# Mutating a nanobody against a Bacillaceae sporulation protein

Our target is a sporulation protein from Bacillaceae: MDQSLTYLQEVLSNYTEEIDAIRDIDEKISTNQYPSENLFSRDLDEEESRILREIILKEIHHANESGDHERGYQLHEVYELLY

Here is the starting nanobody, numbered sequentially along its chain: ELQLVESGGGLVQAGGSLTVSCAASGFTKNILIMGWSRQAPGKERELVAAIEVGFGTTYADTVKGRFTISRDNAKNTLYLQMNSLKPEDTAMYYCAAYDLTVPEDPDDPFDYWGQGTQVTVSG

Co-folded model of the target and the binder:
Amino acid sequence: MDQSLTYLQEVLSNYTEEIDAIRDIDEKISTNQYPSENLFSRDLDEEESRILREIILKEIHHANESGDHERGYQLHEVYELLY
Amino acid sequence: ELQLVESGGGLVQAGGSLTVSCAASGFTKNILIMGWSRQAPGKERELVAAIEVGFGTTYADTVKGRFTISRDNAKNTLYLQMNSLKPEDTAMYYCAAYDLTVPEDPDDPFDYWGQGTQVTVSG
């Protein structure tokens, strides 16, 4: 699995038990086994992209504040593909 | 549709304690943030405490150390435990929720509000 998508699924795991919309996105990644973050982003509808953009941006800020710049970089790779 | 119903308000003496509750019903599975706001007569509404999935709890400086927010997911209920109450805590307390699937309103960070429960601190 793409390294950026691995970081994304780790982020989503914090939400999947409580937020159905995020659980559904996480299941999409697990089921389809996208080879790249680019192919994943092309398979998102407008609502899914908006939800991910909101969650990913918060997590990028948290990663950078905590000094985990690799995590911040990998999440930013996905974030740049979301409109 | 999500509905929020507060309860547990009342009259309490200064220094006392009170717990207010907010029962949530309807579609609760996309609620990212739940919180409590309060409004005293002639004052602006103030965010008191919130719980955000993934990030935990936040408190206004005026209540930090005295109030505790908690959530019981099995009962879909949000609580605010208020200790060491002061007359300035007198207000209408509102439960609020942010649904991740509802498009944001830039003028209102919460999508749903309850009717409020009155807390009055005497003495």

Every structure here is predicted, and every effect comes from comparing computed interfaces rather than from measurement.

## 1. Candidate G54S

We begin in the nanobody's CDR2 with G54S, and computed binding goes up. Glycine only grazes the target's Y15. Serine rests against that ring and hydrogen-bonds to the target's E59, which probably outweighs a small cost next door, where the binder's V53 loses touch with the target's I19. This candidate becomes the running best.

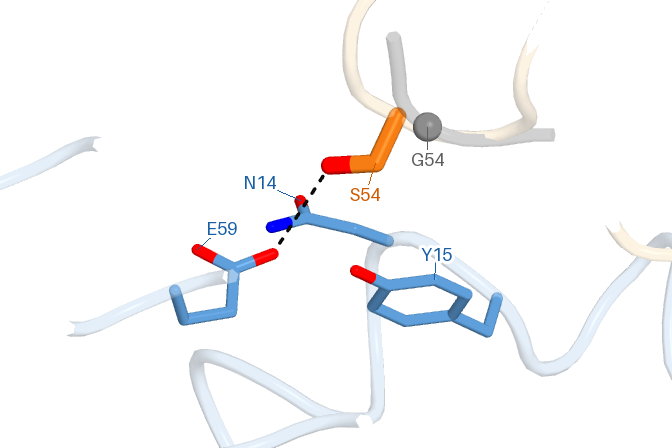
G54S, with the old residue in gray, the new one in orange and target residues N14, Y15 and E59 in blue. These views use one predicted model apiece and draw its polar contacts as dashes; a bond that most other predictions lack is treated as absent in the text.

## 2. Candidate L100D

Next comes L100D in CDR3, which ranks far lower. Leucine lies against the target's I22, I51, E54 and I55, a largely hydrophobic patch, while its backbone hydrogen-bonds to R50. With aspartate, the nanobody cannot be placed reliably. Burying a negative charge among isoleucines, beside a glutamate, is the likely problem. We keep leucine.

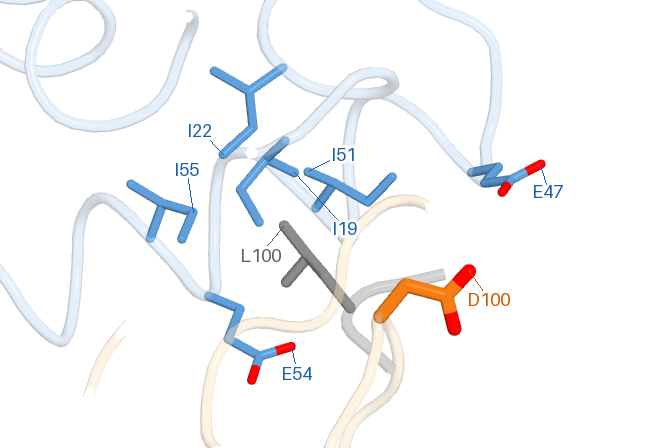
L100D laid onto the earlier pose, near target residues I22, I51, E54 and I55.

## 3. Candidate K29G with I33R

Two CDR1 mutations, K29G and I33R, together make predicted binding stronger. Glycine gives up lysine's contact against the target's D20 but keeps the hydrogen bond between their backbones. At position 33, isoleucine hardly reaches the target's K58, whereas arginine brings a second positive charge close to it. These contacts don't explain the gain, and we can't credit either mutation alone. Both join the running best.

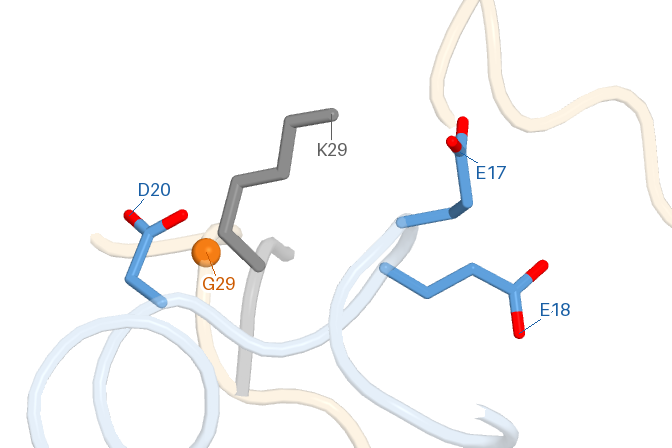
K29G beside target residues E17, E18 and D20.

## 4. Candidate N30W

Staying in CDR1, N30W is predicted to diminish binding sharply. Asparagine sits against the target's I19 and hydrogen-bonds to the backbone of D20 and A21, where a helix begins. A small amide suits such exposed backbone, and a bulky indole presumably cannot take its place. No convincing complex emerges, so N30 stays.

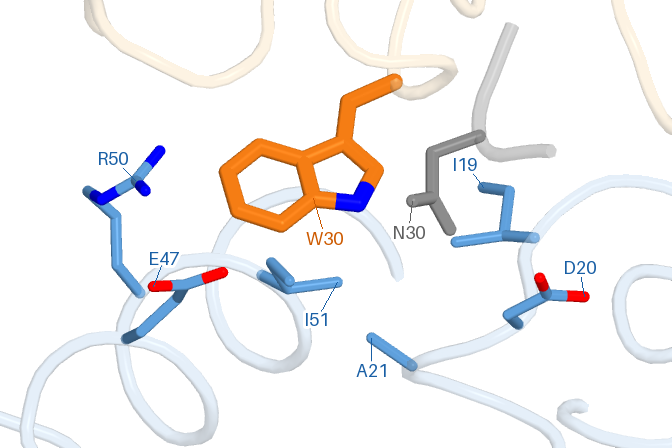
N30W with target residues including I19, D20 and A21.

## 5. Candidate Y98L with T101V

What about Y98L and T101V, both in CDR3? Computed binding drops steeply. In the running best, tyrosine leans on the target's E54 and hydrogen-bonds to it, while threonine's backbone bonds to the target's R50. Both mutations remove a hydroxyl, though valine could in principle keep a backbone bond. With the modelled arrangement uncertain, we can't divide the blame, and neither goes forward.

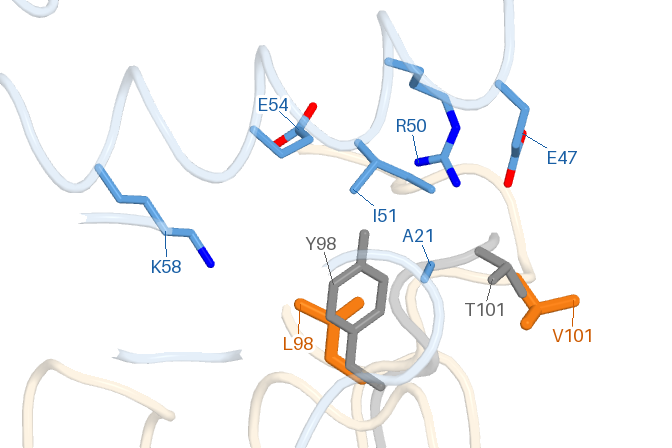
Y98L and T101V near target residues R50, I51 and E54.

## 6. Candidate G29A with E52K

Pairing G29A in CDR1 with E52K in CDR2 gives much weaker predicted binding. The binder's E52 forms a salt bridge with the target's K58, so lysine would turn attraction into repulsion. Alanine adds a methyl where the binder's backbone bonds to the target's D20. Charge reversal is a plausible cause, but it isn't isolated and there is no dependable structure to inspect. Both are dropped.

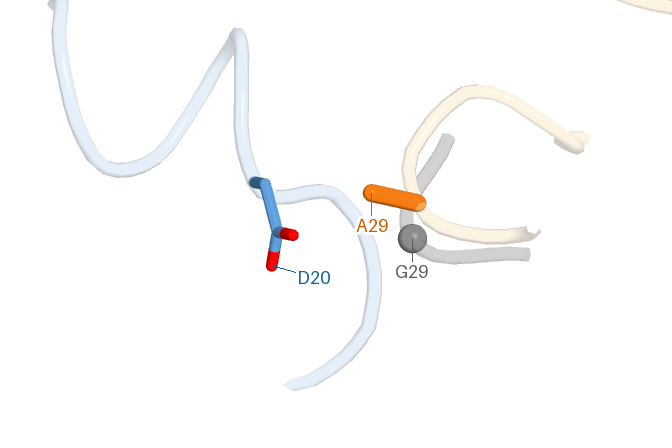
G29A laid onto the earlier pose, beside target residue D20.

## 7. Candidate N30Y

Back in CDR1, N30Y ranks far below the running best. As with tryptophan, the prediction fails to settle on a binding position. Two aromatic replacements now suggest that asparagine's compact shape and its bonds to the target's backbone at D20 and A21 are hard to reproduce. Asparagine remains.

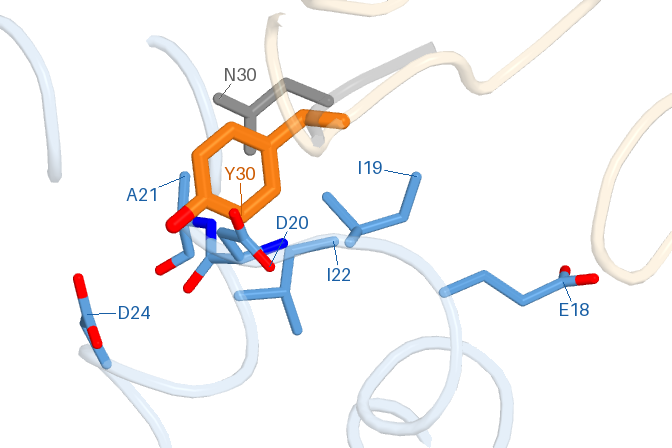
N30Y laid onto the earlier pose, among target residues I19, D20, A21 and I22.

## 8. Candidate Y98T

With Y98T alone in CDR3, the nanobody is predicted to bind worse. Threonine has a hydroxyl too, but seems too short to deliver it to the target's E54, and it makes no lasting contact. The binder's L32 also slips off the target's I55. The running best is unchanged.

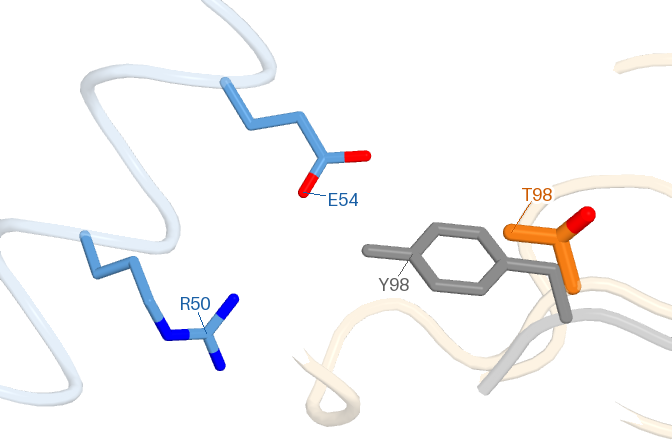
Y98T with target residues R50 and E54.

## 9. Candidate G29Q with V53W

Now we take G29Q in CDR1 with V53W in CDR2, and computed binding falls a long way. Glycine makes the backbone bond to the target's D20, and valine nestles against the target's Y15 and E18. Both replacements are much larger, so either could crowd the interface, but the predicted complex is too uncertain to tell us. We keep neither.

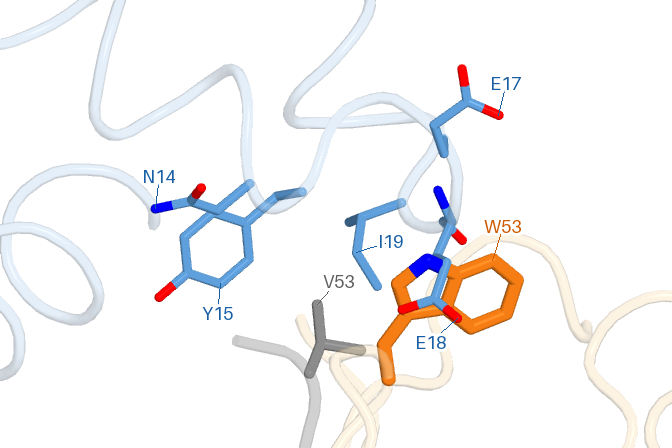
V53W laid onto the earlier pose, near target residues N14, Y15, E18 and I19.

## 10. Candidate E104P

E104P, in CDR3, leaves predicted binding about the same. The binder's glutamate has mixed company: it forms a salt bridge with the target's K58 but presses against the similarly charged E54. Proline gives up both and touches the target's R50 instead. The gains and losses appear to cancel, and the running best retains E104.

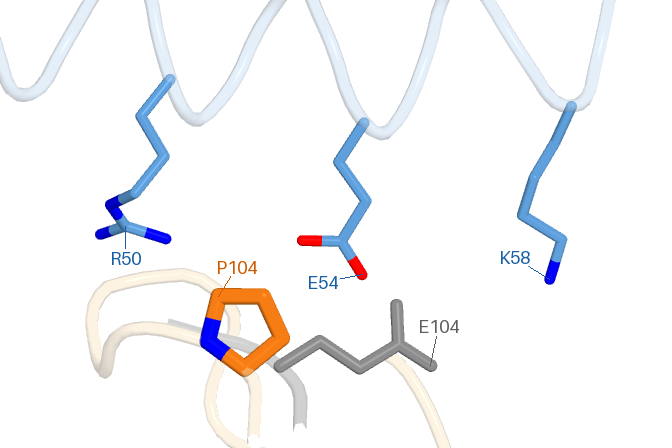
E104P with target residues R50, E54 and K58.

## 11. Candidate V53Y

In CDR2, V53Y is predicted to bind much worse. Tyrosine keeps valine's contacts with the target's Y15 and E18, reaches I19 and even hydrogen-bonds to the backbone of N14. But elsewhere on the binder, S54 loses its bond to the target's E59, and L100 parts from the target's I55. The ring seems to win its own contacts by displacing others, so valine stays.

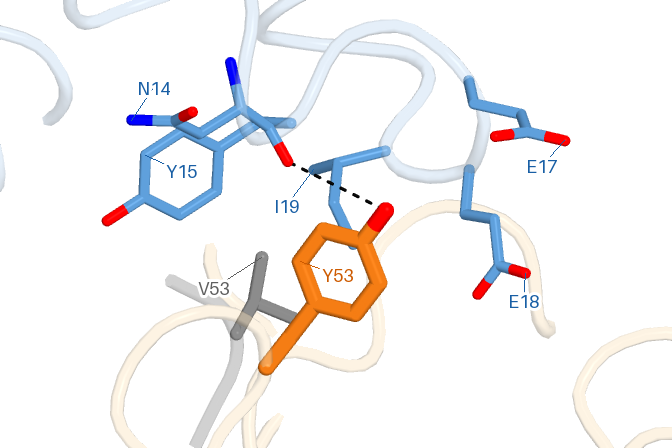
V53Y among target residues N14, Y15, E18 and I19.

## 12. Candidate Y98R with E104P

Combining Y98R and E104P in CDR3 is predicted to boost binding. Arginine replaces tyrosine's hydrogen bond to the target's E54 with a salt bridge, while proline withdraws a negative charge from that glutamate and meets R50. The gain comes even though the binder's L32 loses the target's I55, and L100 loses its backbone bond to R50.

Since E104P alone changes little, arginine probably drives the improvement, perhaps helped by the proline. This pair enters the running best.

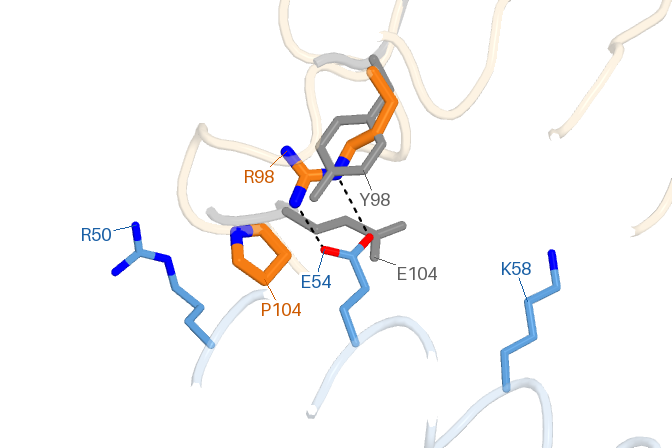
Y98R and E104P with target residues R50, E54 and K58.

## 13. Candidate L32M with V53Y

L32M in CDR1 plus V53Y in CDR2 ranks much lower. Methionine keeps the target's Y15 and reaches I55, and tyrosine again adds contacts with N14 and I19. However, the binder's N30 comes away from I19, and S54 once more loses the target's E59. The echo of candidate 11 points to tyrosine, leaving methionine's own effect unknown. Neither is retained.

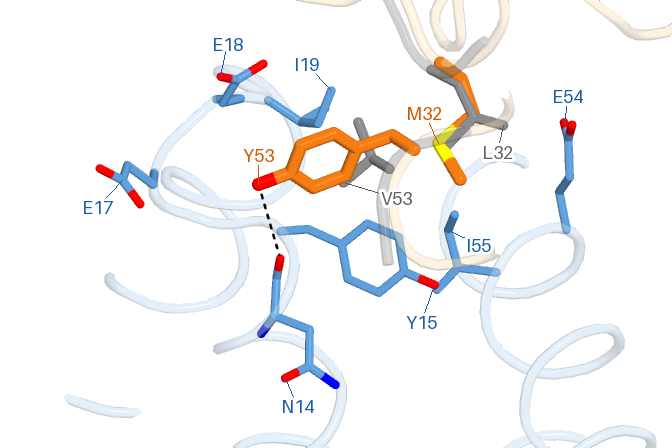
L32M and V53Y near target residues N14, Y15, I19 and I55.

## 14. Candidate R98N with P104D

With R98N and P104D in CDR3, computed binding goes down sharply. Asparagine finds no stable partner, so the salt bridge to the target's E54 disappears, and aspartate puts a negative charge beside that same glutamate. The binder's L100 regains its backbone bond to the target's R50, and R33 no longer sits near the target's K58, but this apparently cannot compensate. The running best stands.

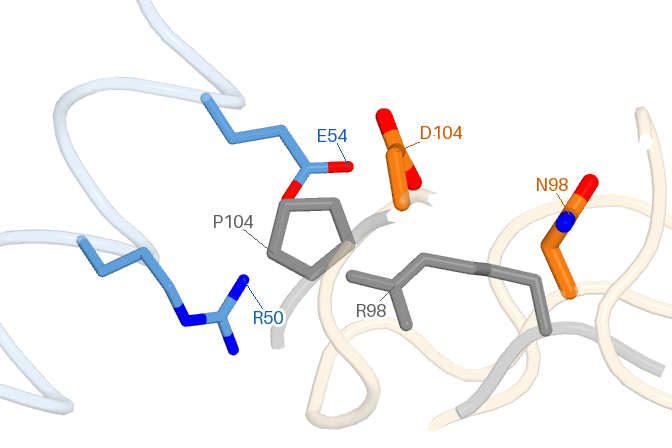
R98N and P104D with target residues R50 and E54.

## 15. Candidate G29L with N30W

Changing two CDR1 neighbours, G29L and N30W, makes predicted binding far weaker. Both add bulk where the loop grips the target's backbone at D20 and A21, and no trustworthy arrangement results. N30W does this on its own, so we learn little about leucine. Both are set aside.

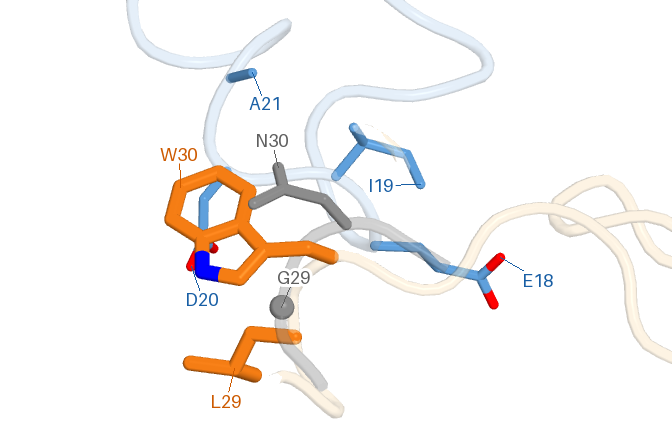
G29L and N30W laid onto the earlier pose, beside target residues E18, I19, D20 and A21.

## 16. Candidate R98N with P104H

R98N with P104H, in CDR3, ranks lower than the running best. Asparagine again forfeits the salt bridge, and the binder's P103 loses the target's R50, but histidine hydrogen-bonds to the target's E54. The drop is smaller than for candidate 14, which differs only at position 104, suggesting that E54 prefers a hydrogen-bond partner to another acid. We keep R98 and P104.

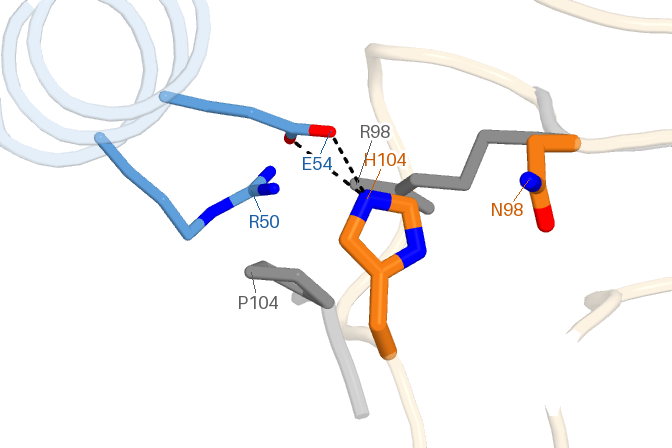
R98N and P104H with target residues R50 and E54.

## The overall best and what the predictions favor

Candidate 12 is our overall best, carrying K29G, I33R, G54S, Y98R and E104P. It ranks far above the start, and its interface is predicted with confidence.

Here is its sequence: ELQLVESGGGLVQAGGSLTVSCAASGFTGNILRMGWSRQAPGKERELVAAIEVSFGTTYADTVKGRFTISRDNAKNTLYLQMNSLKPEDTAMYYCAARDLTVPPDPDDPFDYWGQGTQVTVSG

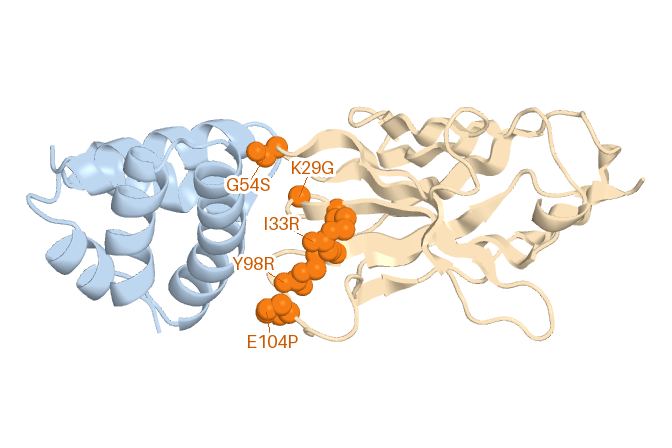
The whole final complex, with the target pale blue, the binder pale orange and side chains that differ from the start as orange spheres.

So what does this target want? In CDR3, the predictions favor hydrophobic L100 against the target's isoleucines and a long, positive side chain at 98 for the target's E54, with proline tolerated at 104. In CDR1, they favor a compact amide at 30 to bond with the target's backbone. G29 and R33 are supported only as a pair.

In CDR2, they favor small residues, V53 and S54, against the target's Y15, with serine's hydroxyl reaching E59. The binder's acidic E52 pairs with the target's K58, and aromatic F55, never varied, lies across the target's K58, E59 and H62.

The predictions argue against aromatics at 30 or 53, an acid at 100, short side chains at 98 and, less certainly, lysine at 52 or aspartate at 104. They favor side chains that reach a partner while leaving the important contacts around them intact.